Fitting an Antibody to a Bacterial HMA Domain

A protein surface that mixes charged and nonpolar groups poses a double problem: a binder must cover the nonpolar patches while compensating the charges it removes from water. The target here, a bacterial HMA domain-containing protein, has such a surface, with arginines and a glutamate lying among tyrosines and an isoleucine on its β-strands.

The target sequence is: MHTTQRLTIPIDGLGCGGALRAEGVLSRLPGVIRAYVNPATEMGYVEYDPGQFDLSHLRSALARAGFEAGPPSIR

The starting binder, an antibody Fv, is: VH: EVKLQESGGGLVQPGGSLKLSCATSGFTFSDYYMYWVRQTPEKRLEWVAYINLDGSYTYYPDTVKGRFTISRDNAKNTLYLQMSRLKSEDTAMYYCARDVFMRGSDYWGQGTTVTVSS VL: DIVLTQSPSSLSASLGDTITITCHASQNIGDDLSWYQQKPGNIPKLLIYKASTLHTGVPSRFSGSGSGTGFTLTISSLQPEDIATYYCQQDETLPRTFGGGTKLEIK

This is the structural model for those sequences.
């Protein structure tokens, strides 16, 4: 059975356009299967393949795109 | 208007191959996750293939893994399903669907029928 | 794979009735459950996502509830156009899976 994992991450400084940009950043990270960013709650949701995804690079990828992110919560 | 249109279905013998296409319009195709879903003659719905935005990640259930290949051409707004070594249990209506993570699959195509029989 | 078991497999009800359909997941899926409606001869259409959120354009007589392993779809004030098969679908883990469907008929 193939296993995927999910995390949530708070992302500061979003507007309507910011949420879509942040979602695009997350969606293109290696090992990410799907991503969604809720502009109202400022929470990111990421489904990923743990064999490919490098969690340690998540916040830096968002930072390079101009977002400040809190620590992720793995589910 | 969001539109998805499947094509390429037909009658094929066991062991044969088919390539399905899903032409899309009315939305930015490269911004959406895509699925192929099939509905058997018994009306069961089965997810059979997933592809992310740029095609760098794909996923298949064990029932079709190694036999089916999903791909996309974002320049042509088209999704594909290459099916090989077809079996009678692959007989179904095949739909493409776009997906919004956390919000479900909001648009489906009309489907294309694949019949695998001797 | 997560197995979704729908109950009942079919039911017959009168116009104006309130009916419920259940979906049981073989493991905890949080609220990652969607409901789809497929009218005879038509494609499936999304009704509800995240267990309880109505998709745009869905009449308010439809509602969903539940979390974890037990979920329900409720249709109040049953109308003739509600003749359909209803499917639950989990999106918590890959592969995504569907329930076996519940066929609703109007007497």
């Amino acid at each position: 059975m193939h296993t995927t994992q999910r995390l949530t991450i708070p992302i500061d400084g979003l507007g309507c356009g910011g949420a879509l940009r942040a979602e695009g950043v997350l969606s293109r990270l290696p090992g990410v299967i799907r991503a969604y960013v809720n502009p109202a709650t400022e929470m990111g949701y990421v489904e990923y393949d743990p064999g490919q995804f490098d969690l340690s690079h998540l916040r830096s990828a968002l930072a390079r795109a101009g977002f400040e992110a809190g620590p992720p919560s793995i589910r | 208007e969001v539109k998805l249109q499947e094509s390429g279905g037909g009658l094929v013998q066991p062991g044969g191959s088919l390539k399905l296409s899903c032409a899309t319009s009315g939305f930015t195709f490269s911004d959406y996750y895509m699925y192929w879903v099939r509905q058997t003659p018994e009306k069961r719905l089965e997810w059979v293939a997933y592809i992310n935005l740029d095609g760098s990640y794909t996923y298949y259930p064990d029932t079709v893994k190694g036999r089916f290949t999903i791909s996309r051409d974002n320049a042509k707004n088209t999704l594909y399903l290459q099916m090989s070594r077809l079996k009678s249990e692959d007989t179904a209506m095949y739909y493409c669907a776009r997906d919004v993570f956390m919000r479900g699959s909001d648009y489906w195509g009309q489907g294309t029928t694949v019949t695998v029989s001797s | 794979d997560i197995v979704l078991t729908q109950s009942p497999s079919s039911l017959s009800a009168s116009l104006g009735d309130t009916i419920t359909i259940t979906c049981h997941a073989s493991q905890n899926i949080g609220d990652d459950l969607s409901w789809y409606q497929q009218k005879p001869g038509n494609i499936p259409k999304l009704l509800i996502y995240k267990a309880s959120t109505l998709h745009t354009g869905v009449p308010s007589r439809f509602s969903g509830s539940g979390s974890g392993t037990g979920f329900t779809l409720t249709i109040s004030s049953l109308q003739p156009e509600d003749i359909a098969t209803y499917y639950c679908q989990q999106d918590e883990t890959l592969p995504r899976t569907f329930g076996g469907g519940t066929k609703l008929e109007i007497k």

All structures and binding outcomes here are computed, not measured. Binder residues are marked HC for the heavy chain or LC for the light chain, and numbering runs sequentially along each chain. Each step makes one substitution in the parent sequence, the best design so far.

Step 1 makes HC L53T in CDR-H2, where the leucine rests against target Ser27 on a helix. With threonine in place, the binder is predicted to underperform the parent sequence. No reliable bound structure emerges, but the shorter, more polar side chain may give up useful packing.

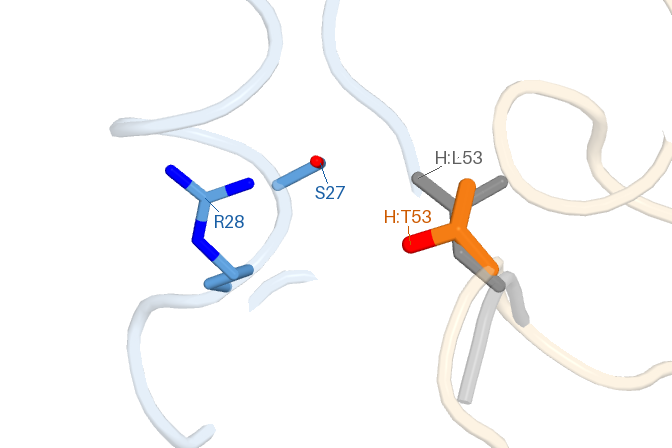
HC L53T is shown near target Ser27 and Arg28, with the old side chain in gray, the new one in orange and target residues in blue. Only one of the repeated predictions is pictured each time, with dashes for its possible hydrogen bonds; the discussion ignores those that don't recur across predictions.

Step 2 makes HC Y33F in CDR-H1. The tyrosine lies against target Arg34 and hydrogen-bonds to target Ser27 and the backbone of target Ala35. The substitution neither helps nor hurts predicted binding, so tyrosine stays. Phenylalanine keeps the packing without these hydrogen bonds, and HC Tyr57 loses its hydrogen bond to target Asp49. The ring appears to matter more than the hydroxyl.

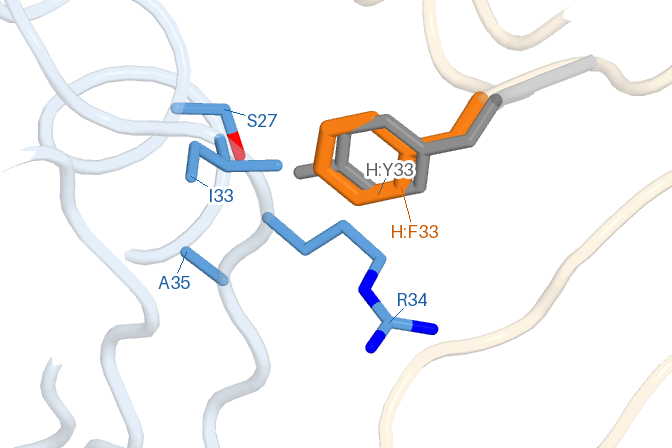
HC Y33F is shown with target Ser27, Arg34 and Ala35.

Step 3, HC Y33W, replaces the same tyrosine beside target Arg34 with tryptophan. This greatly weakens predicted binding. The variant cannot be placed with confidence, and the larger indole may not fit the space that a single ring occupies.

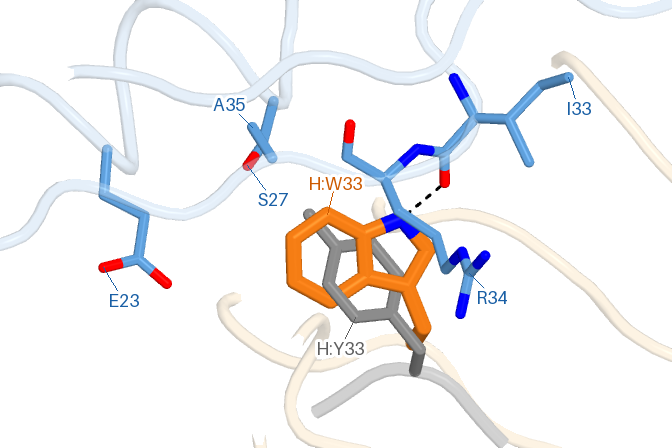
HC Y33W is shown with target Glu23, Ser27, Arg34 and Ala35.

Step 4 makes HC F101I in CDR-H3. The phenylalanine spans the target's strands, touching Arg6, Arg34 through Tyr36, and Tyr45 through Glu47. With isoleucine, the binder is predicted to fall far below the parent sequence. Its contacts are uncertain, but a branched aliphatic group probably cannot replace a broad, flat ring.

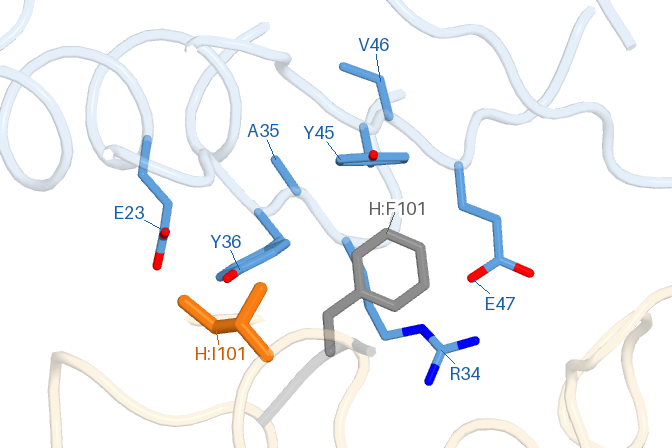
HC F101I, laid onto the earlier design's pose, is shown with target Arg34, Tyr36, Tyr45 and Glu47.

Step 5 makes HC D99Y in CDR-H3, where the aspartate forms a salt bridge with target Arg34. The substitution badly hurts computed binding and leaves no dependable pose. Both the lost charge and the added bulk could contribute.

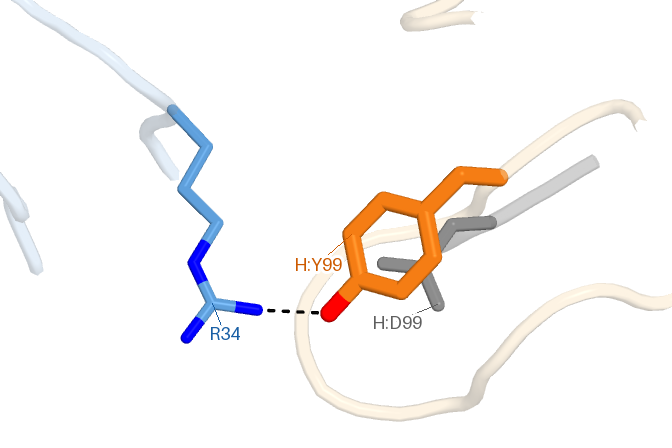
HC D99Y is shown with target Arg34.

Step 6 makes LC E92D in CDR-L3, where the glutamate pairs with target Arg75. The substitution strengthens predicted binding and enters the parent sequence. Aspartate keeps the salt bridge, while HC Tyr50 loses its packing against target Arg34. A shorter acid may sacrifice less flexibility to make the same ion pair, although the contacts alone do not explain the gain.

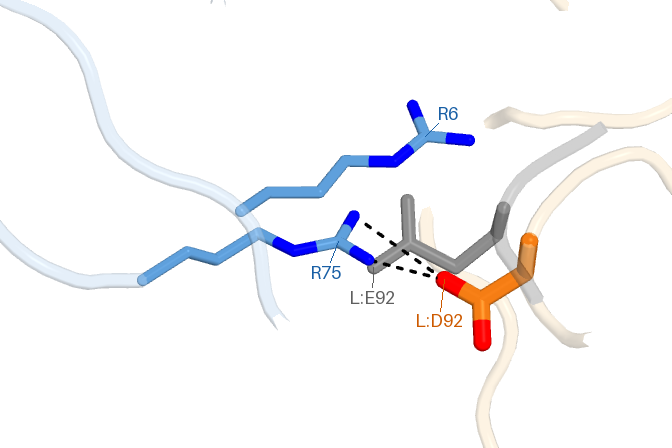
LC E92D is shown with target Arg6 and Arg75.

Step 7, HC F101Y, adds a hydroxyl to the ring that spans the target's strands. With tyrosine there, the binder is predicted to underperform the parent sequence. The ring keeps its contacts except that with target Arg6. HC Tyr50 regains target Arg34, while LC Leu94 loses target Ile33. The hydroxyl may be awkward to bury or may shift the ring.

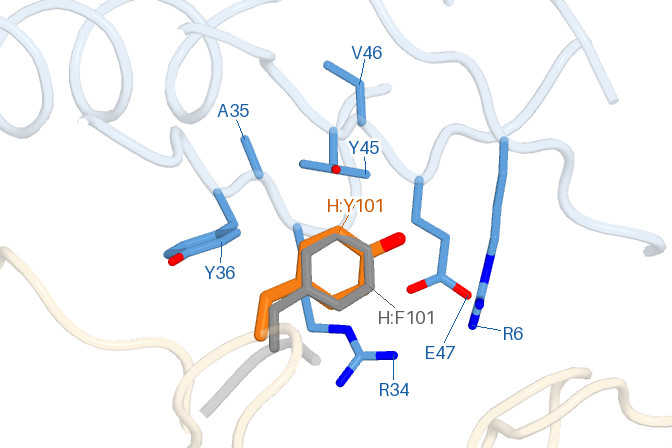
HC F101Y is shown with target Arg6, Arg34, Tyr36 and Tyr45.

Step 8 makes LC T93S in CDR-L3, where the threonine only grazes target Thr4. The substitution helps modelled binding and is carried forward. Serine touches that residue just as lightly. Elsewhere, HC Phe101 loses contact with target Glu47, and LC Lys50 is no longer close to target Arg6. Less repulsion might contribute, but the cause is unclear.

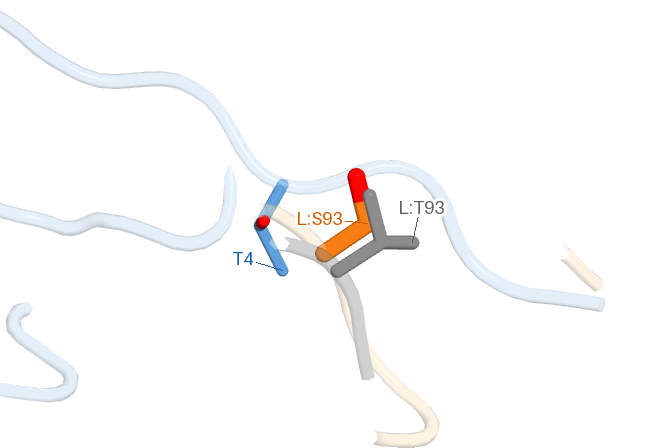
LC T93S is shown with target Thr4.

Step 9 makes HC Y33L. The tyrosine at this stage contacts target Arg34 and hydrogen-bonds to the backbone of target Ala35. Leucine sharply weakens predicted binding, and no trustworthy complex results. Taken with phenylalanine and tryptophan, it suggests that this position needs a flat ring of limited size.

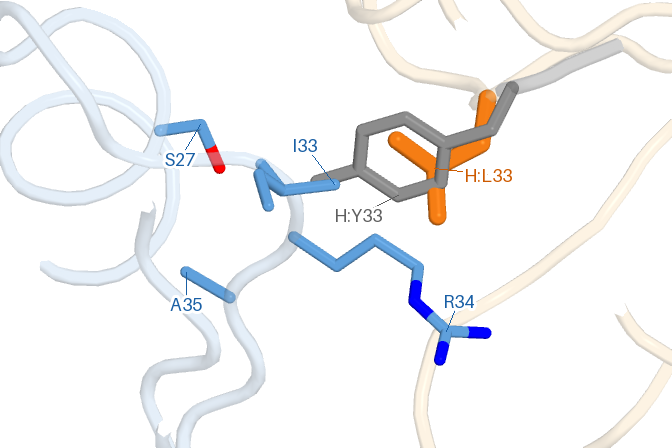
HC Y33L is shown with target Ser27, Arg34 and Ala35.

Step 10 makes LC G30S in CDR-L1, where glycine has no consistent target contact. With serine, the binder is predicted to roughly match the parent sequence, which keeps glycine. Serine brushes target Arg75, HC Phe101 gains target Val46 and Glu47, and LC Lys50 again approaches target Arg6. So small a side chain probably adds too little contact to matter.

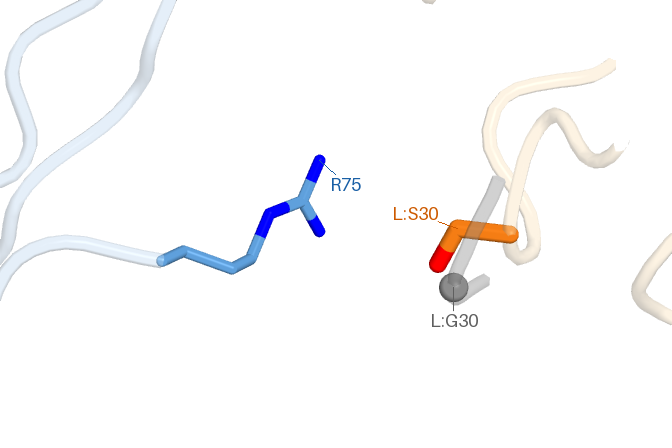
LC G30S is shown with target Arg75.

Step 11 makes LC R96Y in CDR-L3. The arginine forms a salt bridge with target Glu47 and sits near the positive charges of target Arg6 and Arg34. The substitution helps predicted binding and joins the parent sequence. Tyrosine packs against and hydrogen-bonds to both target Arg34 and Glu47. LC Asp91 also gains packing against target Arg34, and LC Leu94 gains a backbone hydrogen bond to target Thr4. Because a neutral hydroxyl can both donate and accept hydrogen bonds, tyrosine plausibly serves the two opposite charges while repelling neither.

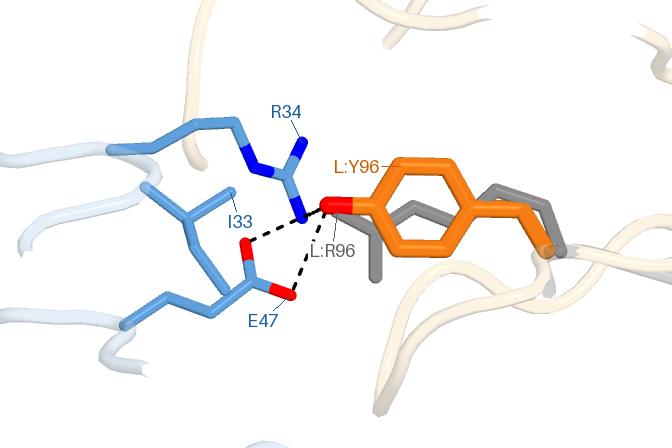
LC R96Y is shown with target Ile33, Arg34 and Glu47.

Step 12, LC Y96W, replaces this new partner of target Arg34 and Glu47. Tryptophan greatly weakens computed binding. It still lies against the arginine, but loses the hydrogen bonds and all contact with the glutamate. LC Asp92 and Leu94 lose backbone hydrogen bonds to target Arg6 and Thr4, respectively, and new HC contacts with target Ser27 and Val46 do not compensate. Tyrosine's hydroxyl, its smaller size, or both seem important.

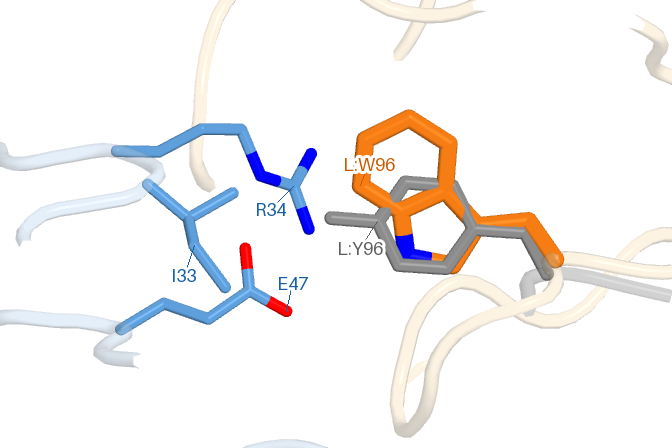
LC Y96W is shown with target Ile33, Arg34 and Glu47.

Step 13 makes HC Y59K in CDR-H2, where the tyrosine currently has no persistent target contact. With lysine, the binder is predicted to perform far worse than the parent sequence. Lysine reaches target Met1, while HC Tyr50 loses its packing against target Arg34. These small changes hardly explain the loss, though the original ring may support neighbouring binder residues.

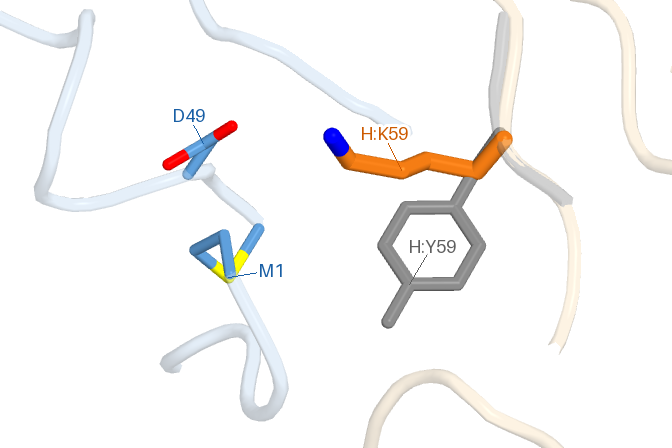
HC Y59K is shown with target Met1 and Asp49.

Step 14 makes LC D91I in CDR-L3. The aspartate packs and forms a salt bridge with target Arg34, and its backbone hydrogen-bonds to target Arg6 and Arg34. The substitution severely hurts predicted binding, and the bound arrangement becomes uncertain. Isoleucine likely puts hydrocarbon where the target's guanidinium group needs a countercharge.

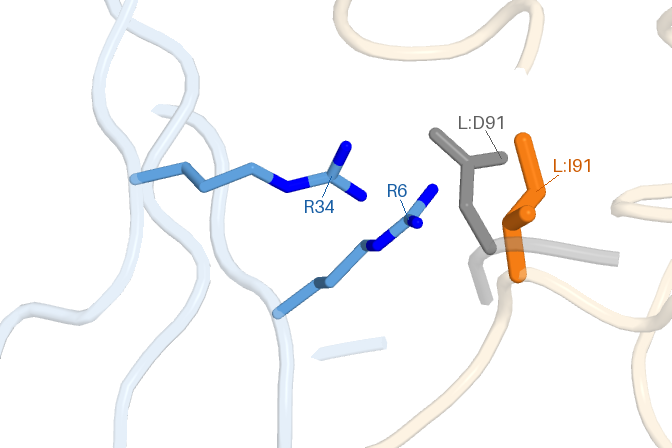
LC D91I is shown with target Arg6 and Arg34.

Step 15 makes LC G30W, at a glycine that now just skims target Arg75. The substitution strengthens modelled binding and is kept. Tryptophan packs against that arginine, although the positive LC Lys50 also comes near it. The broad indole probably supplies contact that serine cannot, perhaps including a cation–π attraction.

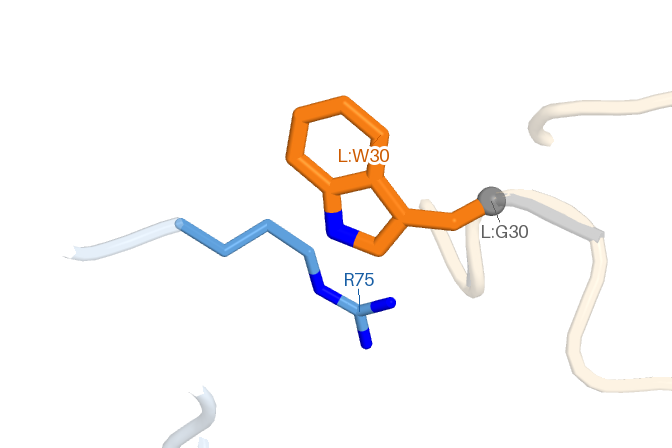
LC G30W is shown with target Arg75.

Step 16, LC W30K, exchanges the indole lying against target Arg75 for lysine. With this change, the binder is predicted to fall far short of the parent sequence. Lysine finds no stable target contact, LC Ser93 loses packing against target Thr4, and LC Lys50 is no longer near target Arg75. Lost ring packing and a new positive charge near the arginine are the likely costs.

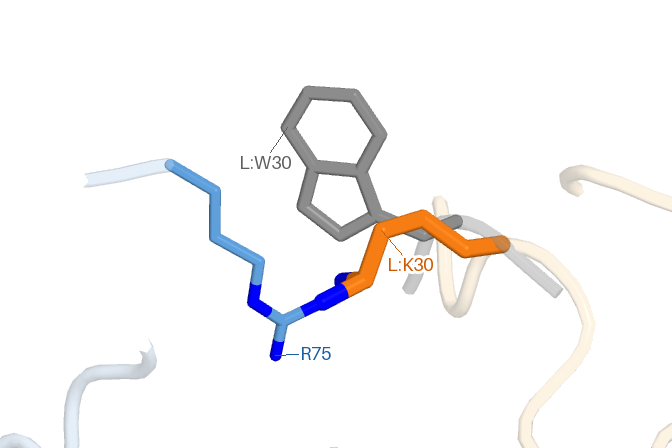
LC W30K is shown with target Arg75.

The best design overall comes from step 15 and carries LC G30W, E92D, T93S and R96Y, with the HC unchanged. It is predicted to bind far better than the starting design, through a confidently modelled interface.

Its sequence is: VH: EVKLQESGGGLVQPGGSLKLSCATSGFTFSDYYMYWVRQTPEKRLEWVAYINLDGSYTYYPDTVKGRFTISRDNAKNTLYLQMSRLKSEDTAMYYCARDVFMRGSDYWGQGTTVTVSS VL: DIVLTQSPSSLSASLGDTITITCHASQNIWDDLSWYQQKPGNIPKLLIYKASTLHTGVPSRFSGSGSGTGFTLTISSLQPEDIATYYCQQDDSLPYTFGGGTKLEIK

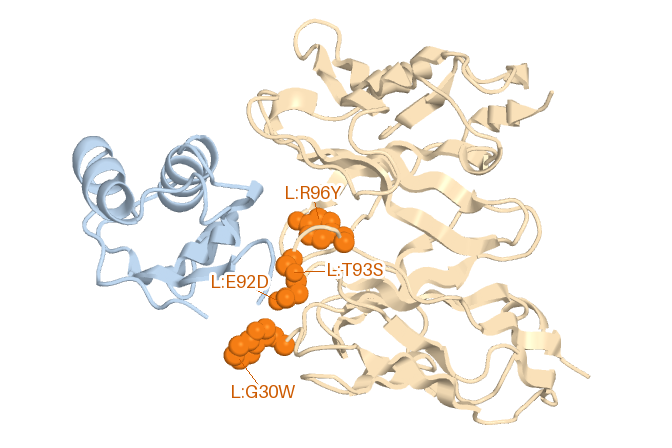
The final complex is shown with the target in pale blue, the binder in pale orange and the side chains that differ from the start as orange spheres.

The predictions favor a binder that surrounds the target's arginines with acids and aromatic rings. Target Arg34 is the centre, met by aspartates at HC 99 and LC 91 and by a tyrosine at LC 96 that also engages target Glu47. Phenylalanine is preferred at HC 101, across the strands, and either tyrosine or phenylalanine serves at HC 33. Beside target Arg75, the preferences are tryptophan at LC 30 and the shorter acid, aspartate, at LC 92. Serine at LC 93, leucine at HC 53 and tyrosine at HC 59 are also favored, for less evident reasons. HC Tyr35, Tyr50, Tyr57 and Met102 and LC Asp32 and Leu94 make further contacts, but their alternatives are untested.

The predictions disfavor replacing the acids around target Arg34 with bulky neutral groups, placing positive charge at LC 30 or LC 96, and trading the rings at HC 33 or HC 101 for aliphatic side chains. Ring size must also suit its position: tryptophan improves predicted binding beside target Arg75, but sharply reduces it at HC 33 and LC 96, next to target Arg34.